# Mutating an antibody Fv against a DUF6504 protein

The target is a bacterial DUF6504 domain-containing protein.

Target sequence: MYQDMDEPVEVVALFEKHKMKPVRFRWNGRIYKISEVTGDWLTDIGNYKIHHYAVVDSSSNFFQLTYDERQTIWIISKIWVE

Starting Fv, numbered sequentially along each chain: VH: EVQLQQSGPELVQPGASVKISCKTSGYDINDYSMHWVKQSHGKSLEWIGGIYPEAGKSSYKQSFKDKATLTVDKSSSTAYMELNSLTSEDSAVYYCATSRFYYWGQGTLVTVSA VL: DILLTQSPAILSVSPGERVSFSCRASQSVDQALHWFQQRINGSPRLLIEYASKLASGIPSRFSGSGSGTDFTLTINSVESEDIADYYCQQAAMHPPTFGSGTKLEIK

In silico complex, binder last:
């Protein structure tokens, strides 16, 4: 099941062919290498976009990360817990 | 062009195992996850699990953790799913599909005889 | 797991009619909702991704709308080749899940 989170994270993102994708992030002192982005979509908050990324790391853990265009920050928004 | 070619139909006895193959072409099997989906007759599609390129690790739907085993042979660009301890409830069409389900194999019919 | 409920189970329409398929999610999936077509003896085929984006090679008579929990697939003018089962699928949350399906029949 997913747990909802709302915590800032540090993200390394790759810009390639006019698209952004996260490639690794640091959360709670630990570095997570992203092996695949399994989904990416946008939502609106007022006049701004929130970018969502469903990701899996190199140990098969699943996360949802968001990038807030207004605040220019990355958030870990969900973690999957068995 | 991306193509997923699955092995042919299987007729098996209860208690046996079956291993379905999914040969890929038109992309690098190491770049994207491979997923397996069950479709019982007259029923919806059910995600079984996925195998992810790094370390070849798999994630399974809870109900399939003791039923299915996913592997990949990188040298032959072929993904496999093994189903064990077959019962009549395992009779279905099984699909392989790429990440995000953009491309699908043709399906493999597994029939478990009573 | 996110449950996707499609209604009705069967749609029966005449050629040229406008038809809509409903998909309801048990919790919000934002715009991460896709639609697939499966013809008899065929594999699923992507029609709409991210609620409203028409997939490559799909005729413009297909369209999608919605966000959050309520989504609609629409065929403006049904053709005989559209006889198929239609499924929604969510990509917002692991594990991926598929809807219960709607069968389209032509009278």
């Amino acid at each position: 099941m997913y747990q909802d989170m709302d915590e800032p994270v540090e993200v390394v993102a790759l810009f390639e062919k006019h698209k952004m994708k996260p490639v690794r992030f640091r959360w709670n002192g630990r570095i997570y290498k992203i092996s695949e982005v399994t989904g990416d979509w946008l939502t609106d908050i007022g006049n701004y976009k929130i970018h969502h990324y469903a990701v899996v790391d190199s140990s098969s853990n699943f996360f949802q990360l968001t990038y807030d265009e207004r605040q220019t920050i990355w958030i870990i928004s969900k973690i999957w817990v068995e | 062009e991306v193509q997923l070619q699955q092995s042919g139909p299987e007729l098996v006895q209860p208690g046996a195992s079956v291993k379905i193959s999914c040969k890929t072409s038109g992309y690098d099997i190491n770049d994207y996850s491979m997923h397996w989906v069950k479709q019982s007759h007259g029923k919806s599609l059910e995600w079984i699990g996925g195998i992810y390129p790094e370390a070849g690790k798999s994630s399974y739907k809870q109900s399939f953790k003791d039923k299915a085993t996913l592997t990949v042979d990188k040298s032959s660009s072929t993904a496999y799913m093994e189903l064990n301890s077959l019962t009549s409830e395992d009779s279905a069409v099984y699909y392989c599909a790429t990440s995000r389900f953009y491309y699908w194999g043709q399906g493999t019919l597994v029939t478990v005889s009573a | 797991d996110i449950l996707l409920t499609q209604s009705p189970a069967i749609l029966s329409v005449s050629p040229g009619e406008r038809v809509s398929f409903s998909c309801r999610a048990s919790q919000s999936v934002d715009q991460a909702l896709h639609w697939f077509q499966q013809r008899i003896n065929g594999s699923p085929r992507l029609l709409i991704e991210y609620a409203s984006k028409l997939a490559s090679g799909i005729p413009s008579r297909f369209s999608g709308s919605g966000s959050g929990t309520d989504f609609t697939l629409t065929i403006n003018s049904v053709e005989s080749e559209d006889i198929a089962d239609y499924y929604c699928q969510q990509a917002a949350m692991h594990p991926p899940t598929f809807g219960s399906g709607t069968k389209l029949e032509i009278k």

All structures and binding outcomes here are computed predictions, not measurements.

## Design 1

What happens to predicted binding with heavy S59M/light D30P is that it drops sharply. In the starting design, heavy Ser59 in CDR-H2 rests against target Phe62, while light Asp30 in CDR-L1 hydrogen-bonds to target Trp41. The mutant has no reliable pose. Proline's side chain cannot make that bond and methionine may crowd Phe62, so either could be responsible.

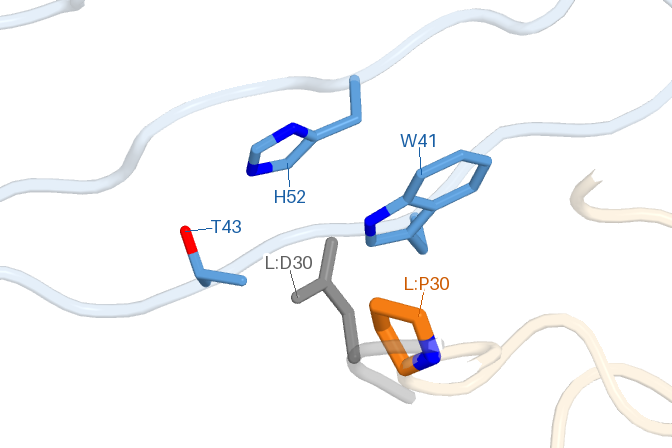
Light D30P beside target Trp41, Thr43 and His52, with the old side chain gray, the new one orange and the target blue. Here and below, any dashes link polar atoms that lie close in one sampled model; a bond that most other predictions lack is treated as absent in the text.

## Design 2

Relative to the starting design, heavy Y52W leaves the predicted association about the same. Heavy Tyr52 in CDR-H2 lies against target Val56 and Phe62. Tryptophan keeps both contacts and adds a hydrogen bond to target Glu36, to no clear benefit. Either aromatic ring seems to cover this hydrophobic patch, and tyrosine stays.

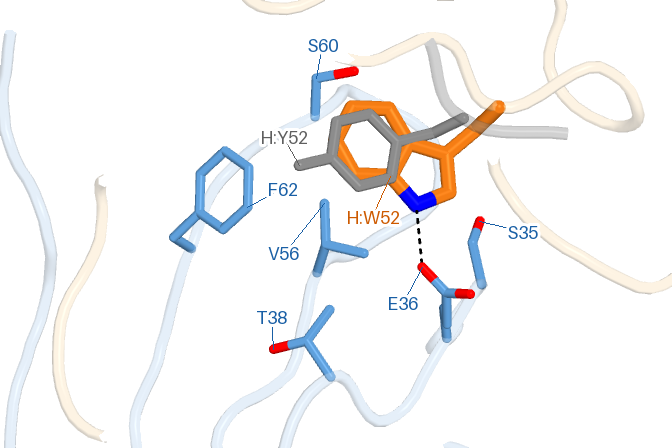
Heavy Y52W with target Glu36, Val56 and Phe62.

## Design 3

A CDR-H1 mutation, heavy S33D, greatly weakens predicted binding. Heavy Ser33 hydrogen-bonds to target Glu36 through both backbone and side chain. Aspartate would put one negative charge beside another, which may be why no convincing complex emerges.

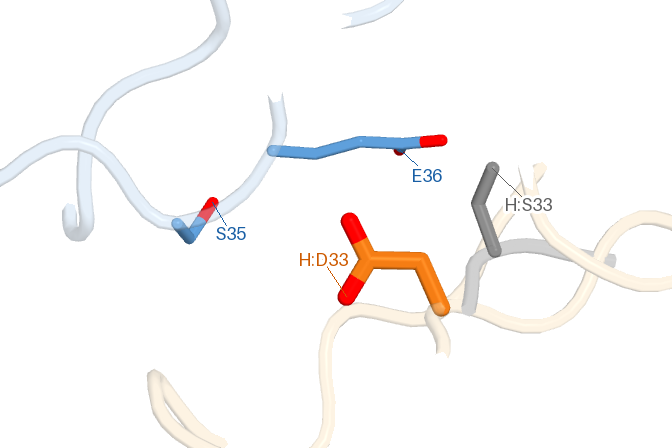
Heavy S33D near target Ser35 and Glu36.

## Design 4

Consider heavy S33K/S99G, which is predicted to bind far worse. Heavy Ser33 and Ser99, the latter in CDR-H3, both hydrogen-bond to target Glu36. Lysine might seem a natural partner for glutamate, but both hydroxyls are gone and the pose becomes uncertain. Lysine may be too long, or the Ser99 bond may be hard to spare.

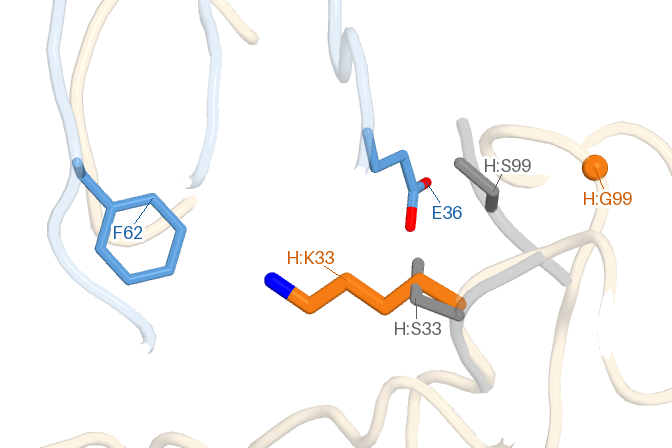
Heavy S33K/S99G laid onto the earlier pose, near target Glu36 and Phe62.

## Design 5

With heavy G56S, predicted binding goes up. Heavy Gly56 in CDR-H2 has no lasting target contact, whereas serine hydrogen-bonds to the backbone of target Ser58 through both its own backbone and its hydroxyl. Heavy Pro53 and Lys57 also gain backbone hydrogen bonds, to target Ser35 and Ser60 respectively. Replacing flexible glycine probably settles the loop against this polar surface. This becomes the best design so far.

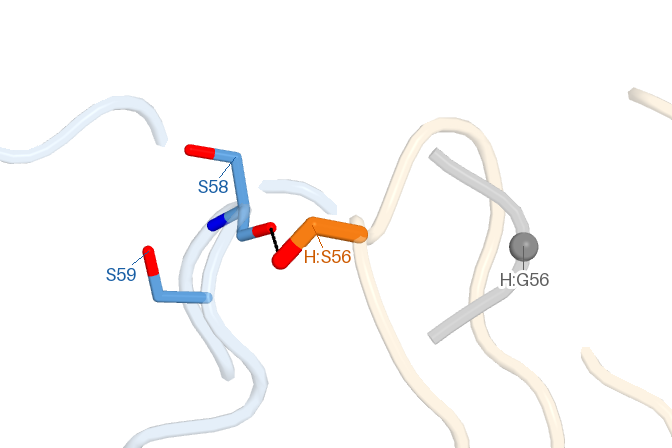
Heavy G56S near target Ser58 and Ser59, with the old binder laid onto the new pose.

## Design 6

Relative to the best design so far, light A91Q/H94I greatly weakens the modelled association. In CDR-L3, light Ala91 only grazes the target, but light His94 nestles among target Tyr2, Phe62 and Trp80, with backbone hydrogen bonds to Tyr2 and Trp80. The mutant cannot be placed reliably. Branched isoleucine may suit these aromatics less than a flat ring does, though glutamine could also be at fault.

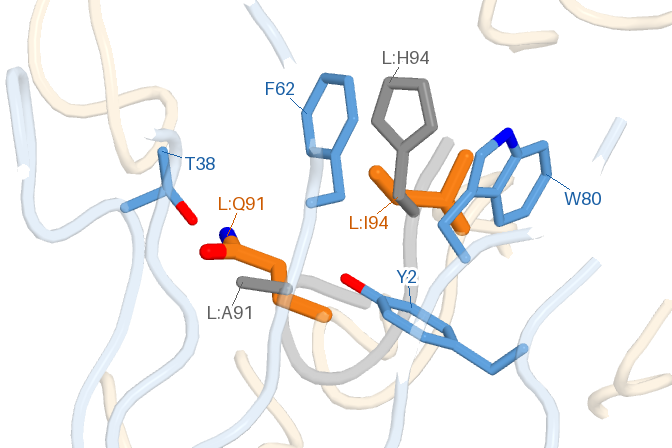
Light A91Q/H94I with target Tyr2, Thr38, Phe62 and Trp80.

## Design 7

In CDR-H2, heavy K57S weakens predicted binding. Heavy Lys57 leans on target Ser60 and bonds to it through the backbone. Serine makes its own hydrogen bond to Ser60, but the backbone bonds from heavy Pro53 to target Ser35 and heavy Ser56 to target Ser58 disappear. The loop's overall fit seems to matter more than the new bond.

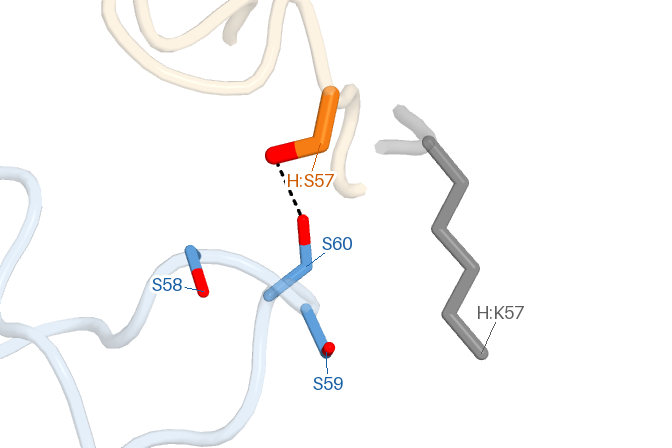
Heavy K57S beside target Ser58, Ser59 and Ser60.

## Design 8

Consider heavy Y32H/light A91I, which improves predicted binding. Heavy position 32 in CDR-H1 only brushes target Glu36, before and after. Light position 91 likewise stays in slight contact with target Thr38, Gly39, Trp41 and Ala54. Isoleucine may fill spare room there, but the contacts do not explain the gain or show which mutation earns it. Both carry forward alongside heavy G56S.

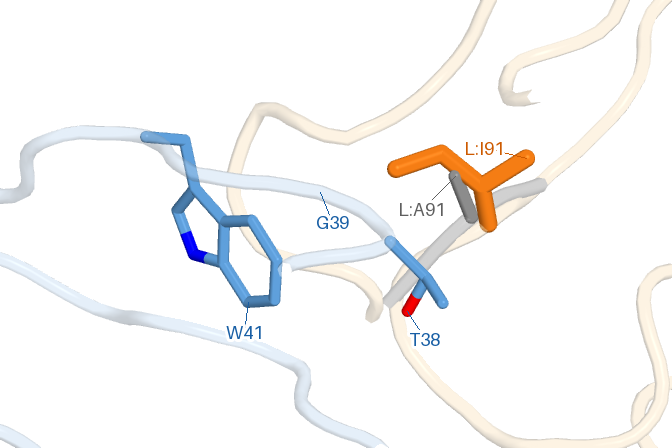
Light A91I near target Thr38, Gly39 and Trp41.

## Design 9

What happens with heavy N30T/heavy E54R/light M93I is that predicted binding stays put. Heavy position 30 in CDR-H1 has no steady contact either way, and light Ile93 in CDR-L3 touches target Tyr2 and Lys78 as methionine does. In CDR-H2, heavy Glu54 loses its salt bridge to target Lys33, suggesting that the bridge is dispensable unless other changes compensate. None of these mutations is kept.

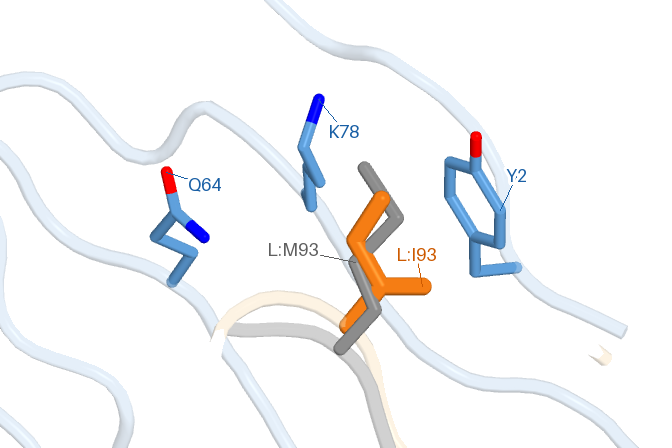
Light M93I with target Tyr2, Gln64 and Lys78.

## Design 10

Compared with the best design so far, heavy A55D/light P95L makes the predicted association much weaker. Both original residues make only glancing contact. Heavy Asp55 in CDR-H2 now hydrogen-bonds to target Ser60, and light Leu95 in CDR-L3 presses against target Trp80, but light His94 loses its backbone bond to Trp80. Proline may be holding CDR-L3 in shape, or aspartate may pay a price for shedding water.

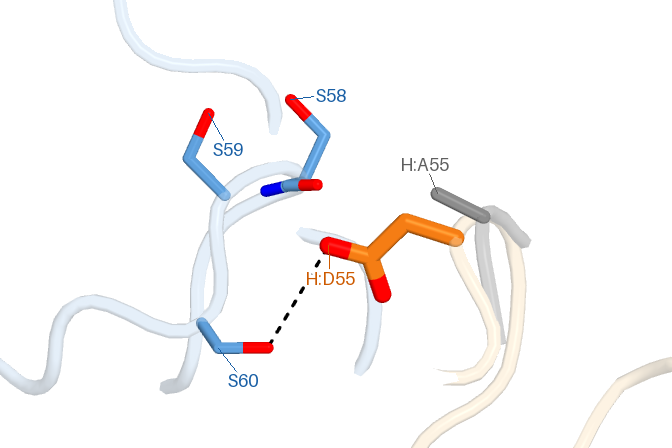
Heavy A55D beside target Ser58, Ser59 and Ser60.

## Design 11

Spanning CDR-H1 and CDR-H2, heavy S33M/K57R sharply weakens predicted binding. Heavy Met33 keeps the backbone bond to target Glu36, loses the side-chain bond and reaches target Phe62. Heavy Arg57 trades contact with target Ser59 for a backbone bond to target Ser60. Meanwhile heavy Tyr52 comes off target Val56 and Phe62, perhaps displaced by the bulky methionine, although neither mutation is tested alone.

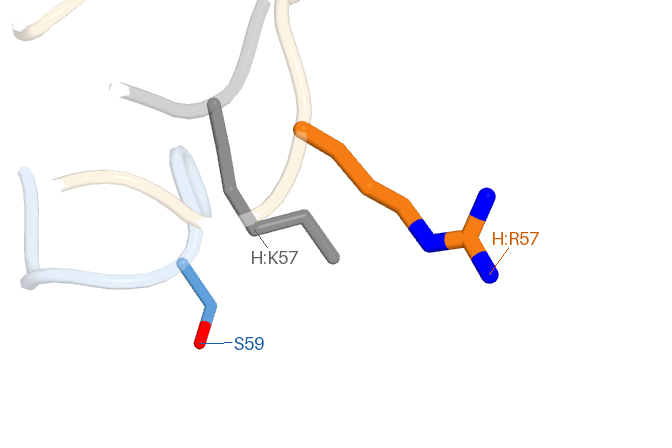
Heavy K57R near target Ser59, with the old binder laid onto the new pose.

## Design 12

Consider heavy S33G/heavy E54S/light D30E, which improves computed binding. Heavy Gly33 retains the backbone bond to target Glu36, so the hydroxyl appears optional. Heavy Ser54 gives up the salt bridge to target Lys33, while light Glu30 keeps the hydrogen bond to target Trp41.

Elsewhere, light Gln31 gains packing against target Trp41 and light Met93 against target Trp80, while light His94 leaves target Tyr2. Better coverage of the tryptophans may outweigh the losses, but no single mutation can take the credit. All three carry forward.

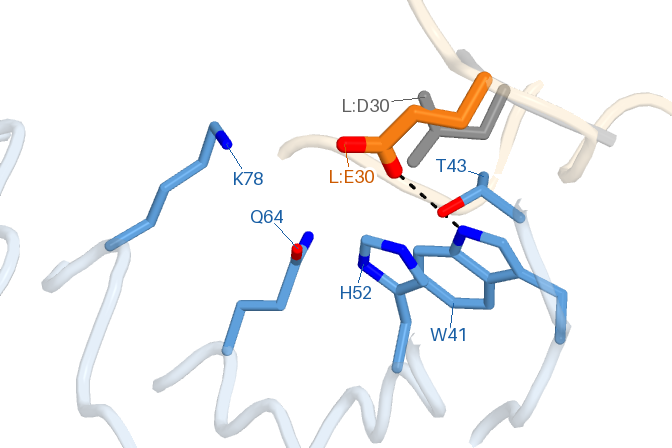
Light D30E with target Trp41, Thr43 and His52.

## Design 13

With heavy S99A/light E30R, predicted binding falls steeply. Alanine removes the heavy Ser99 hydroxyl that bonds to target Glu36. Arginine reverses the charge of light Glu30, and its side chain cannot accept a hydrogen bond from target Trp41. Either loss could matter, and there is no dependable pose to inspect.

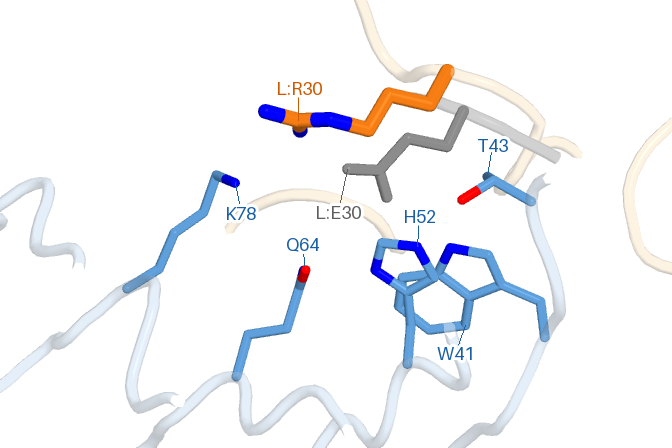
Light E30R laid onto the earlier pose, near target Trp41, His52 and Lys78.

## Design 14

Relative to the best design so far, heavy Y52I/heavy S99E/light Y50L greatly weakens the predicted association. It removes the heavy Tyr52 ring from target Val56 and Phe62. It also removes light Tyr50 in CDR-L2, which lies against target Asp40 and Trp41 and bonds to the Asp40 backbone. Heavy Glu99 would replace a hydrogen bond to target Glu36 with a like charge. The pose is unresolved, and the effects cannot be separated.

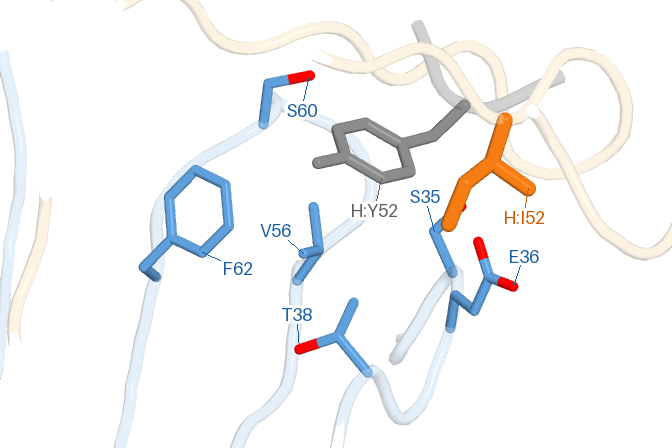
Heavy Y52I laid onto the earlier pose, near target Glu36, Val56 and Phe62.

## Design 15

A lone CDR-H2 mutation, heavy S59L, weakens predicted binding. Leucine keeps serine's contact with target Phe62 and adds target Ser60. Light His94 regains target Tyr2, but its backbone bond to target Trp80 goes, as do light Met93's packing there and the heavy Ser56 hydroxyl bond to target Ser58. The extra bulk probably shifts the Fv, so serine stays.

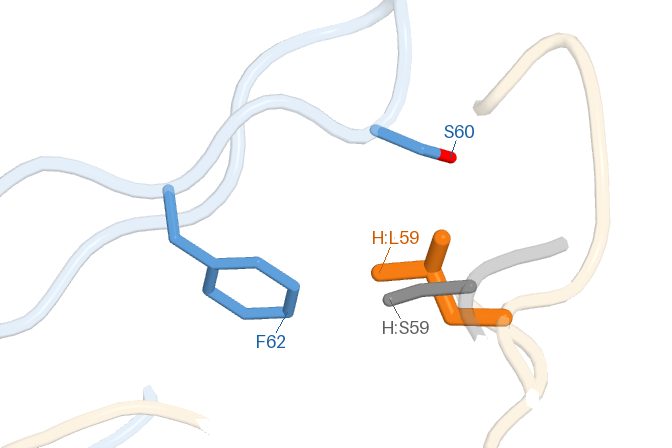
Heavy S59L beside target Ser60 and Phe62.

## What this target wants

The best overall is design 12, carrying heavy Y32H/S33G/E54S/G56S and light D30E/A91I. It is predicted to bind far better than the start, with a confidently modelled interface.

Final sequence: VH: EVQLQQSGPELVQPGASVKISCKTSGYDINDHGMHWVKQSHGKSLEWIGGIYPSASKSSYKQSFKDKATLTVDKSSSTAYMELNSLTSEDSAVYYCATSRFYYWGQGTLVTVSA VL: DILLTQSPAILSVSPGERVSFSCRASQSVEQALHWFQQRINGSPRLLIEYASKLASGIPSRFSGSGSGTDFTLTINSVESEDIADYYCQQIAMHPPTFGSGTKLEIK

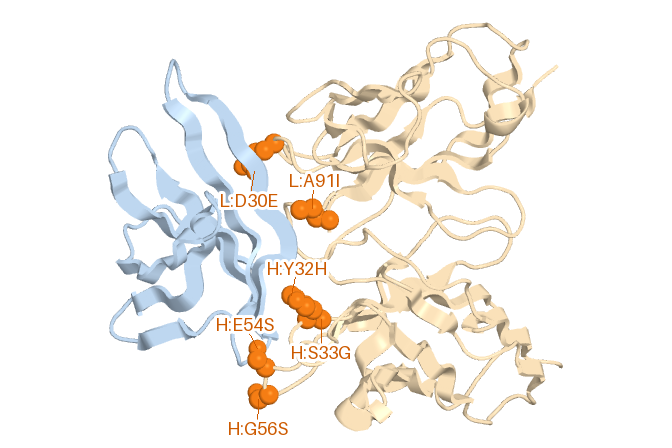
The final complex, with the target pale blue, the binder pale orange and side chains changed from the start as orange spheres.

The predictions favor covering the target's exposed aromatics. Target Trp41 is surrounded by light Gln31, Ala32, Tyr50, Ile91 and Ala92, with an acidic hydrogen-bond acceptor at light 30. Target Phe62 takes rings at heavy 52 and light 94, and target Trp80 meets light Met93 and His94.

Around target Glu36, they favor a small, uncharged residue at heavy 33 and serine at heavy 99. Heavy Ser56 and Lys57 suit the target's serine stretch at 58 to 60, with heavy 59 kept small. Salt bridges from heavy Arg100 to target Asp40 and heavy Lys65 to target Glu82 persist but are never tested, while the one to target Lys33 appears expendable.

The predictions disfavor aspartate at heavy 33, serine at heavy 57 and leucine at heavy 59. Bulk at heavy 33 and replacing heavy Ser99 or light Tyr50, His94 or Pro95 also look risky, though that evidence comes only from combined mutations.